Student: Which surface of the target does this nanobody cover? The target is a tyrosine recombinase from Enterobacterales: MPNRRYLTESEVHRLLVAAKQGRNPERDCCLIWMCYIHGCRVSEISHWRLSDVDFASECIYIHRLKNGFSTIHPLYPIEKEVLFSWIAKRSSYKNAESDWVFLSRNGNRISRQVMTPTY

The starting binder is: QVQLVESGGGLVQAGGSLRLSCAVSGRTSRFSPNGWFRQAPGKEREFVATIISRIRLTLYADSVKGRFTISRDTAKNMVFLQMNSLKIEDTALYYCAVATRLSYDGLPNPDFYDYWGQGTQVTVSS

Co-folded model of the target and the binder:
């Protein structure tokens, strides 16, 4: 189970439907799922790094902004699916060699503003 | 253009070990899947293992899991397959392959891979 829940299942569904019709469906769907499952804020998820993702071990290190400690979280099957789908699409974005998991179309780390209309 | 040259094959007794190497030349990225496949006489080419080093993804066929280890040296542009506890059934021509796309469902599929080496023979005797 996720560590915390902000959203109901119906709210997540509504957000996913909207994201699928947007400009960045794979990215935004992945972000919504990660927020839902891990109970993370967008500002935290925007700092995730590819070097912290470990598909072989099926886990991710999550760095906490407040105290600097990292925690290890499992990647559930839906997370692996949406994360890999995003990473595959991410290869076509600018600055794809960046270590940030989530990129804007300009190749920068995503900002809270990018996600406000969707979330 | 990507070119692949396998080496390290040979004859080995059951229970033994071999290490296959694949020299990769040309443009690749750490996001590129690098796979090993094998083909025994009269059989279809079958998936052995794949690696995507950028995201530390490894995937193994059930028949080799726990015995084989895939790795990549990105600085030297080399891919390796360490094969331990070899069985007679592991006898095959082993191919190194590289894909230029990412697709999870495509990783075990030989049709997904765009570049192939010539193969190196592994023969396991009793």
């Amino acid at each position: 189970m996720p560590n915390r829940r902000y959203l109901t299942e119906s709210e997540v569904h509504r957000l996913l439907v909207a994201a699928k019709q947007g400009r960045n469906p794979e990215r935004d769907c992945c972000l919504i799922w990660m927020c839902y499952i891990h109970g993370c804020r967008v500002s935290e998820i925007s700092h995730w790094r590819l070097s912290d993702v470990d598909f072989a071990s099926e886990c991710i290190y999550i760095h906490r902004l407040k105290n600097g400690f990292s925690t290890i979280h499992p990647l559930y099957p839906i997370e692996k699916e949406v994360l890999f789908s995003w990473i595959a699409k991410r290869s076509s974005y600018k600055n794809a060699e960046s270590d940030w998991v989530f990129l804007s179309r300009n190749g920068n780390r995503i900002s809270r503003q990018v996600m406000t209309p969707t979330y | 253009q990507v070119q692949l040259v396998e080496s390290g094959g040979g004859l080995v007794q059951a229970g033994g070990s071999l290490r296959l190497s694949c020299a990769v030349s040309g443009r690749t990225s750490r996001f590129s899947p690098n796979g090993w496949f094998r083909q025994a006489p009269g059989k279809e080419r079958e998936f052995v293992a794949t690696i995507i080093s950028r995201i530390r993804l490894t995937l193994y066929a059930d028949s080799v899991k726990g015995r084989f280890t895939i790795s990549r040296d990105t600085a030297k542009n080399m891919v390796f397959l360490q094969m331990n506890s070899l069985k007679i059934e592991d006898t095959a021509l082993y191919y190194c392959a590289v894909a230029t796309r990412l697709s999870y469902d495509g990783l075990p599929n030989p049709d997904f891979y765009d570049y192939w080496g010539q193969g190196t023979q592994v023969t396991v005797s009793s």

Tutor: It covers a hydrophobic patch formed by the target's helical residues L50, F84, I87 and A88, a neighbouring loop carrying D54, F55 and A56, and the acidic D99. Numbering is sequential along each chain, with no antibody scheme. All structures and binding outcomes here are computed predictions rather than measurements.

Student: Binder R54 touches target L50 and forms a salt bridge with D99. Binder I55 pairs backbones with target F55 and contacts F55, F84 and I87, while binder Y104 rests on F84. Is a mutant combining R to K at position 54, I to T at position 55 and Y to W at position 104 predicted to gain binding?

Tutor: No, predicted binding drops sharply, and no reliable pose emerges. Polar threonine may suit the hydrophobic patch poorly, but no mutation can be singled out. The starting binder remains the working design.

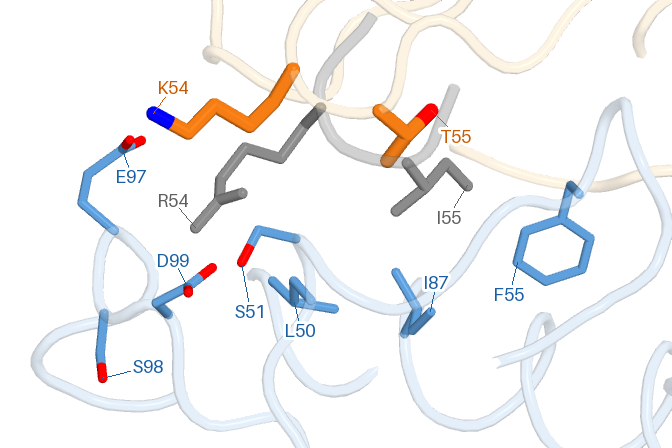
I to T at position 55 and R to K at position 54, overlaid on the earlier pose, with old side chains gray, new ones orange, and target residues including L50, F55 and D99 blue. Dashes in these pictures mark polar contacts in a single prediction; the text goes by what most predictions agree on, which may be fewer bonds.

Student: Binder L57 lies against target F55 and F84. Does L to F at position 57 weaken predicted binding?

Tutor: It is predicted to be stronger, in fact, and F57 joins the working design. It touches the same residues, and its ring probably fits their aromatic surfaces better.

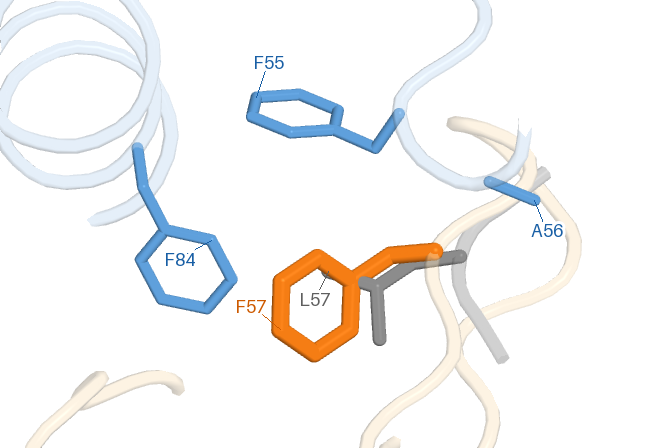
L to F at position 57, beside target F55, A56 and F84.

Student: Binder Y104 contacts target F84. Should Y to F at position 104 be expected to bind worse than the working design?

Tutor: Yes, far worse in the prediction, with no dependable placement. Only a hydroxyl is removed, so a polar tip may matter here, though the contacts do not show why.

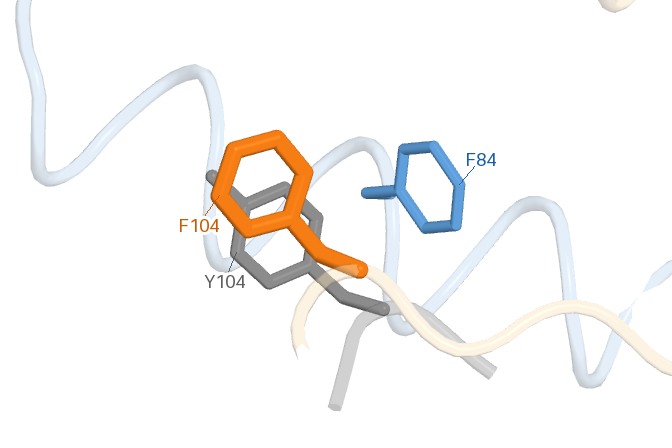
Y to F at position 104, beside target F84.

Student: Binder S29 has no steady contact, R54 meets target L50 and D99, and binder Y104 meets target F84. How would you categorise S to R at position 29, R to T at position 54 and Y to R at position 104 together?

Tutor: As affinity-reducing, in the prediction. R29 grazes target S91, T54 only brushes L50, and R104 stays on F84. Binder R30 takes over the D99 salt bridge, and binder R56 gains a hydrogen bond to target V53's backbone. Thinner packing on L50 might contribute, but the mutations' effects cannot be separated.

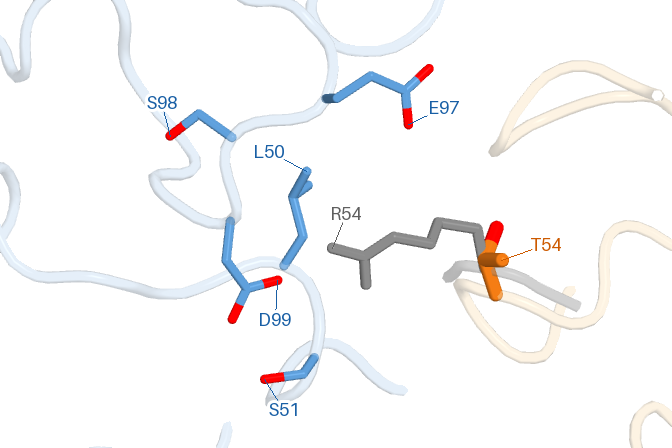
R to T at position 54, near target L50, S51 and D99.

Student: Binder F31 sits against target L50 and I87. If I only have budget for predicted improvements, does F to L at position 31 qualify?

Tutor: It doesn't; modelled binding is about flat, so F31 stays. L31 keeps I87 but loses L50. Binder I55 leaves target F84, while binder R56 gains a hydrogen bond to target V53's backbone, perhaps offsetting the lost packing.

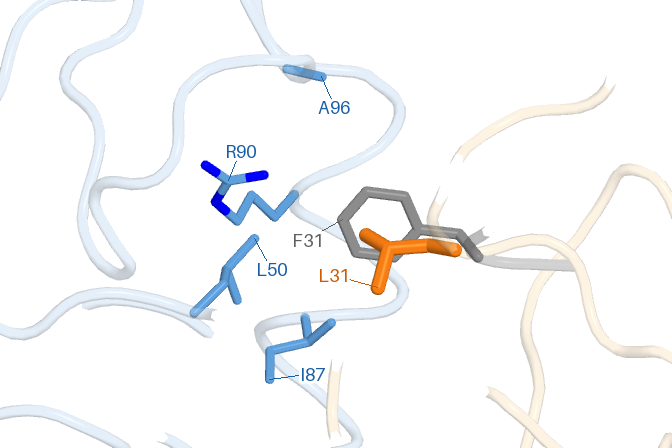
F to L at position 31, near target L50, I87 and R90.

Student: Binder F31 touches target L50 and I87, binder R54 touches L50 and D99, and binder G106 has no steady partner. With F to L at position 31, R to T at position 54 and G to L at position 106, would predicted binding strengthen?

Tutor: Yes, it would, and all three enter the working design. L31 contacts L50 and I87, T54 contacts L50, and L106 finds no steady partner. Binder R30 now lies against target E97 and D99 and hydrogen-bonds to E97's backbone. That may outweigh losing the salt bridges from binder R54 to D99 and binder R56 to target D54, plus binder I55's contact with F84. The credit belongs to the combination.

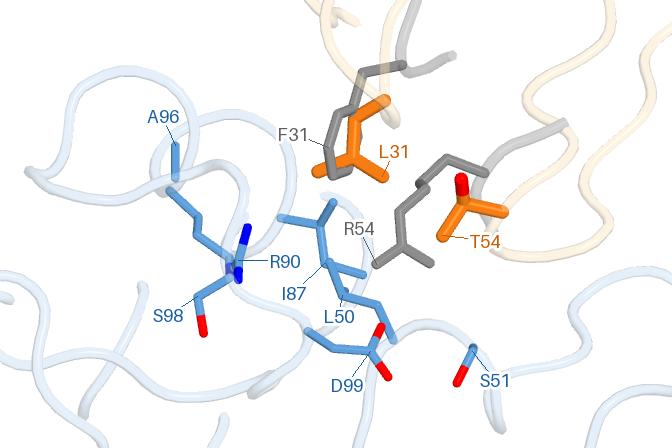
F to L at position 31 and R to T at position 54, near target L50, I87 and D99.

Student: Binder L107 just grazes target F84. Should L to M at position 107 count as a predicted gain of binding?

Tutor: No, it comes out neutral, so L107 stays. Methionine settles more fully against F84, but extra contact there apparently adds little.

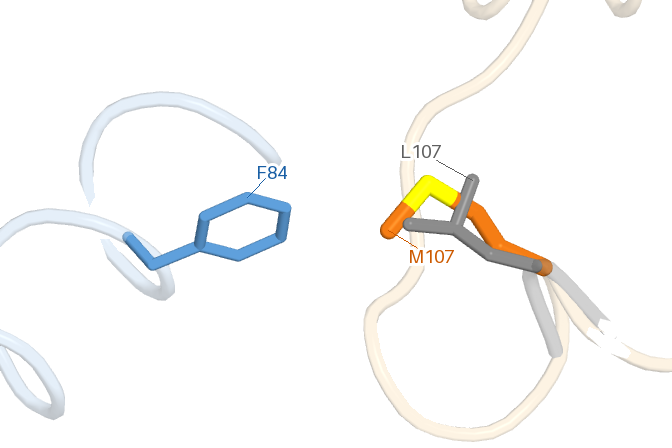
L to M at position 107, beside target F84.

Student: Binder L102 nestles against target F84, I87 and A88. Is L to Y at position 102 expected to make a weaker binder?

Tutor: Yes, a much weaker one as modelled, with no convincing pose. The larger, hydroxyl-bearing ring probably cannot fit where leucine meets the helix.

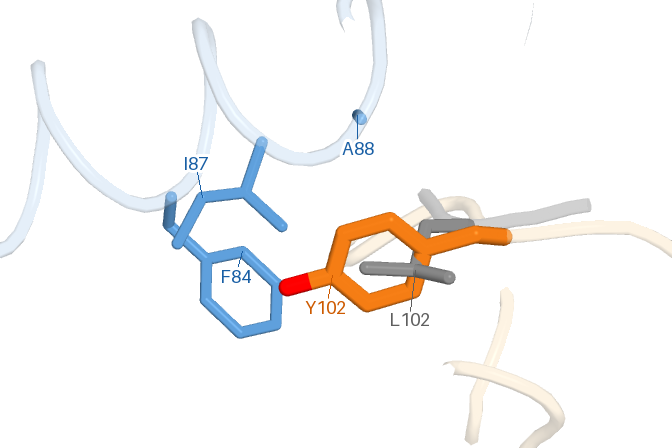
L to Y at position 102, beside target F84, I87 and A88.

Student: Binder I55 now touches target L50, V53, F55 and I87, and pairs backbones with F55. Should I to D at position 55 bind worse in the prediction?

Tutor: Yes, far worse than the working design, and its placement is uncertain. Burying a negative charge among hydrophobic side chains is the likely cost.

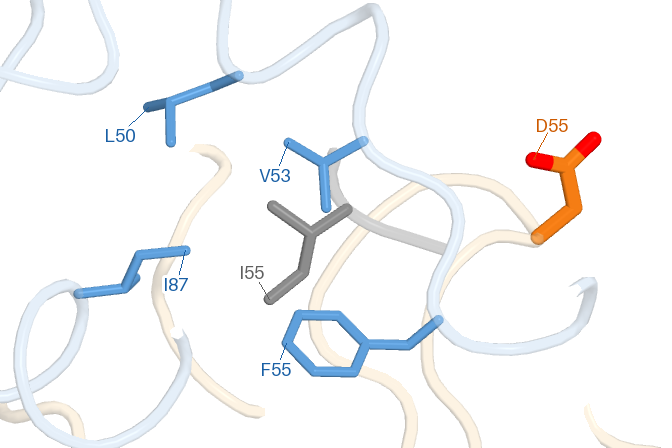
I to D at position 55, overlaid on the earlier pose, among target L50, V53, F55 and I87.

Student: Binder Y104 still rests on target F84. Is Y to R at position 104, alone, predicted to enhance affinity, reduce it or leave it unchanged?

Tutor: To enhance it, so R104 joins the working design. It also lies on F84, possibly setting its positive charge against the ring. Like tyrosine, and unlike phenylalanine, it has a polar tip. Its earlier appearance in a losing combination shows how little a group's result says about each member.

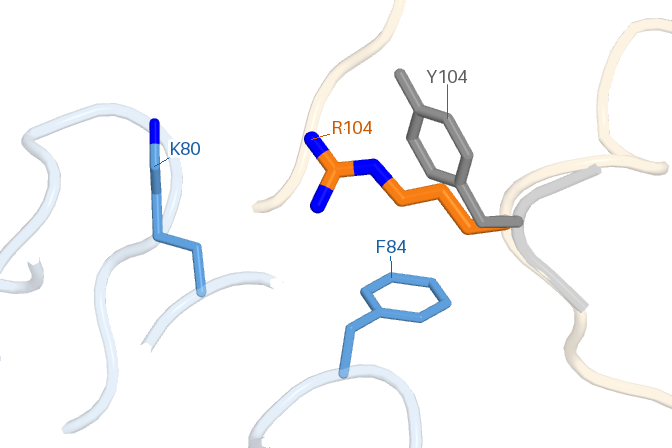
Y to R at position 104, near target K80 and F84.

Student: Binder R56 hydrogen-bonds to the backbone of target S51 and V53, leans on D54 and pairs backbones with A56. Does R to M at position 56 qualify for my budget?

Tutor: It doesn't; predicted binding falls steeply. Methionine keeps the D54 contact and A56 pairing but loses the bonds to S51 and V53, suggesting that arginine's hydrogen-bonding head is what counts.

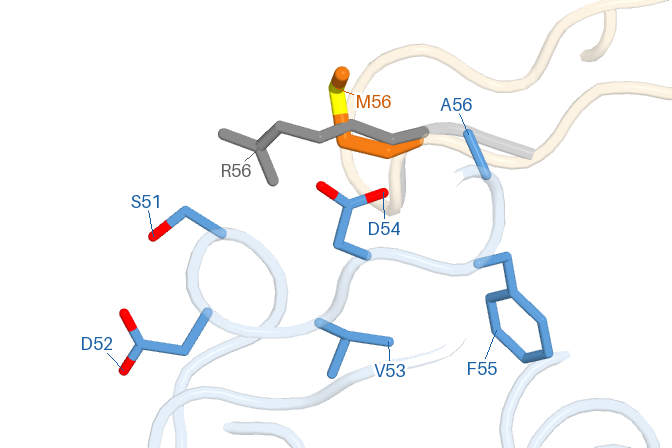
R to M at position 56, near target S51, V53, D54 and A56.

Student: Binder L31 touches target L50 and I87. If the binder carried L to F at position 31, would modelled binding get stronger?

Tutor: No, it is expected to weaken greatly, leaving no trustworthy pose. These residues are about equivalent in the earlier background, but positions 54, 104 and 106 now differ. Perhaps the adjusted interface has no room for the ring; the contacts do not settle it.

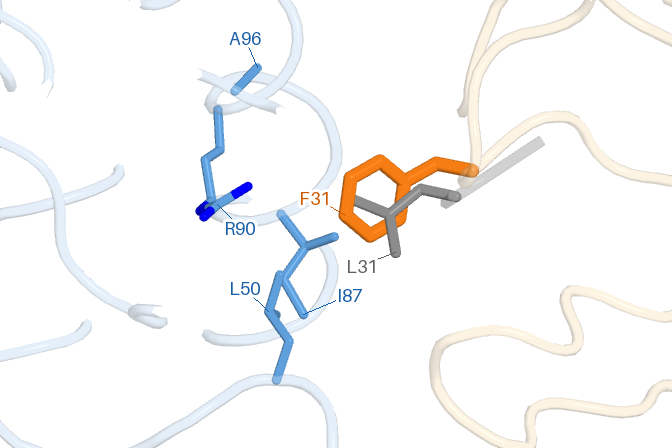
L to F at position 31, near target L50, I87 and R90.

Student: Binder F57 lies against target F55 and F84. Is F to R at position 57 a gain-of-binding mutation?

Tutor: No, it is predicted to lose binding heavily, and no clear pose forms. This spot seems to need a hydrophobic side chain, even though arginine suits position 104 beside the same F84.

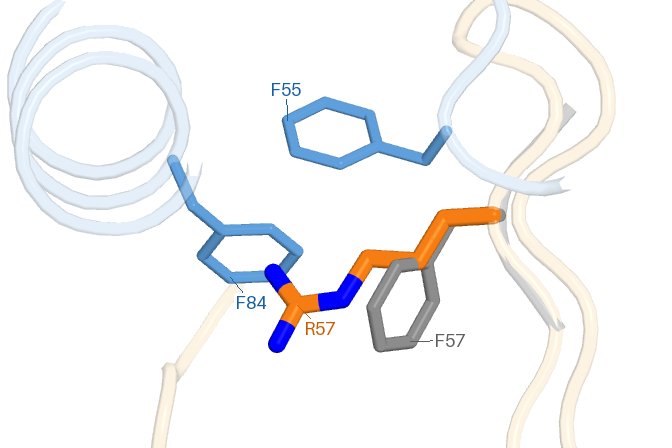
F to R at position 57, overlaid on the earlier pose, beside target F55 and F84.

Student: Starting again from F57 on target F55 and F84, does F to S at position 57 make a weaker binder?

Tutor: Yes, it is predicted to be weaker. Serine keeps the F55 contact but loses F84, probably because it is too short to span both.

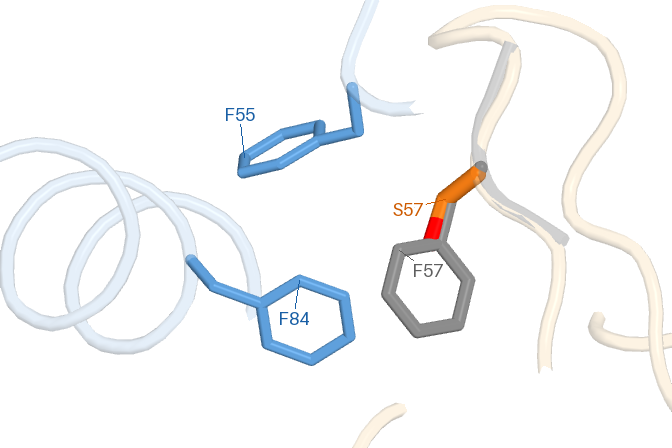
F to S at position 57, beside target F55 and F84.

Student: Binder R56 holds the backbone of target S51, V53 and A56 and touches D54. Should the mutant with R to W at position 56 bind worse than the working design?

Tutor: Yes, its computed binding is far worse. Like methionine, tryptophan retains the D54 contact and A56 pairing but drops the bonds to S51 and V53. Bulk apparently cannot replace them.

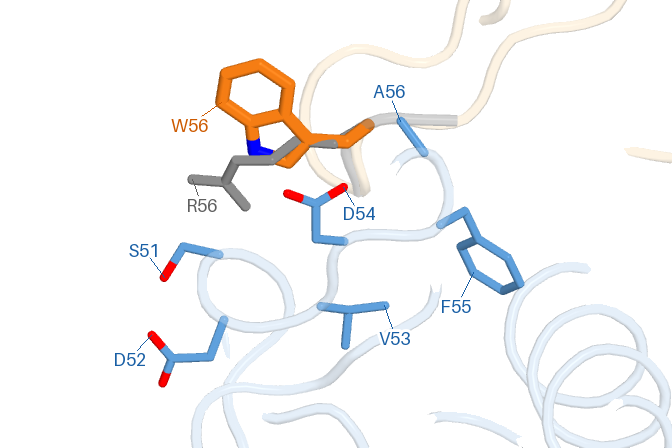
R to W at position 56, near target S51, V53, D54 and A56.

Student: Binder T58 makes no consistent contact with the target. How would you categorise T to Y at position 58?

Tutor: As affinity-enhancing in the prediction, and Y58 is carried forward. It reaches target A56, plausibly extending the interface along the loop that the binder already holds.

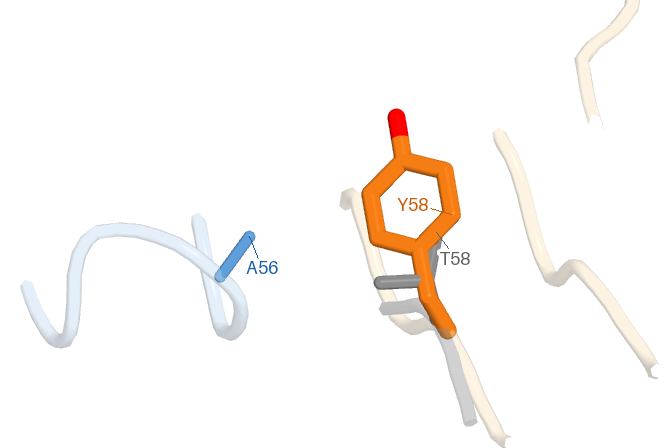
T to Y at position 58, beside target A56.

Student: Binder F57 spans target F55 and F84. Does F to M at position 57 qualify as an improvement worth my budget?

Tutor: It doesn't; modelled binding goes down. Methionine still touches both residues, but binder I52 loses its contact with target F84. A flexible chain probably fills this aromatic site less well than a flat ring.

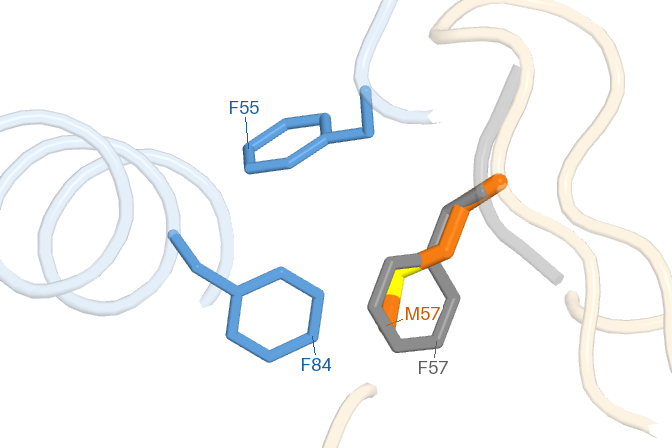
F to M at position 57, beside target F55 and F84.

Student: Binder R56 bonds to target S51, V53 and A56 and rests on D54. With R to N at position 56, would binding get stronger?

Tutor: No, it is predicted to weaken instead. Asparagine keeps the A56 pairing and D54 contact and adds a hydrogen bond to D54, but loses those to S51 and V53. The new bond may explain why the loss is milder than with methionine or tryptophan.

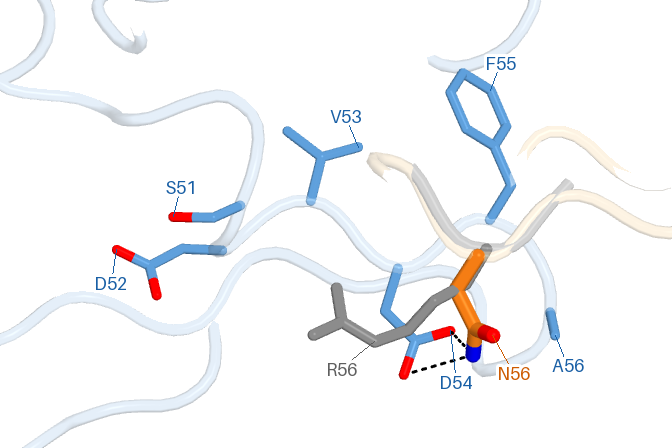
R to N at position 56, near target S51, V53, D54 and A56.

Student: Which design is best overall?

Tutor: The working design carrying L31, T54, F57, Y58, R104 and L106. It is predicted to bind far better than the starting binder, with a confidently modelled interface. Its sequence is: QVQLVESGGGLVQAGGSLRLSCAVSGRTSRLSPNGWFRQAPGKEREFVATIISTIRFYLYADSVKGRFTISRDTAKNMVFLQMNSLKIEDTALYYCAVATRLSRDLLPNPDFYDYWGQGTQVTVSS

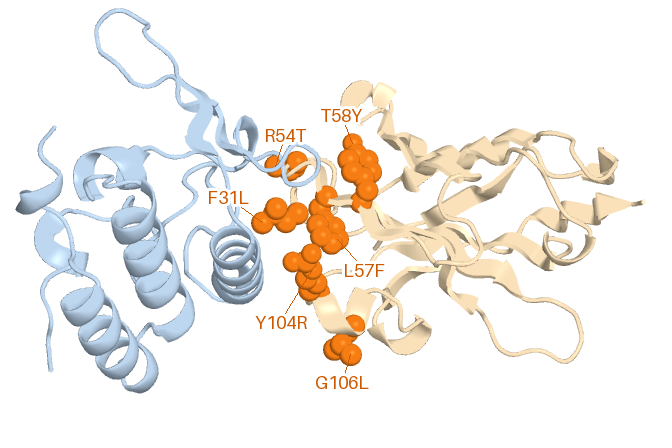
The whole final complex, with the target pale blue, the binder pale orange and the side chains that differ from the start as orange spheres.

Student: What does this target want from a binder?

Tutor: The predictions favor closely fitted hydrophobic side chains on its patch and hydrogen bonds along its loop. In the binder's CDR2, I55 and R56 pair backbones with target F55 and A56. Position 55 does best as a hydrophobic residue, and position 56 as arginine, which also reaches the backbone of target S51 and V53. Phenylalanine at 57 bridges target F55 and F84, and tyrosine at 58 adds A56.

Binder I52, L102 and R104 also gather around target F84, with leucine preferred at 102 and a long, polar-tipped side chain at 104. Binder L31 and T54 cover target L50 while binder R30 pairs with target D99, an arrangement supported as a combination.

The predictions argue against charge at 55 or 57, a small or flexible residue at 57, replacing arginine at 56, tyrosine at 102, phenylalanine at 104 and, in the later background, phenylalanine at 31. Because the same mutation can fare differently alongside others, each is best judged in the design that will carry it.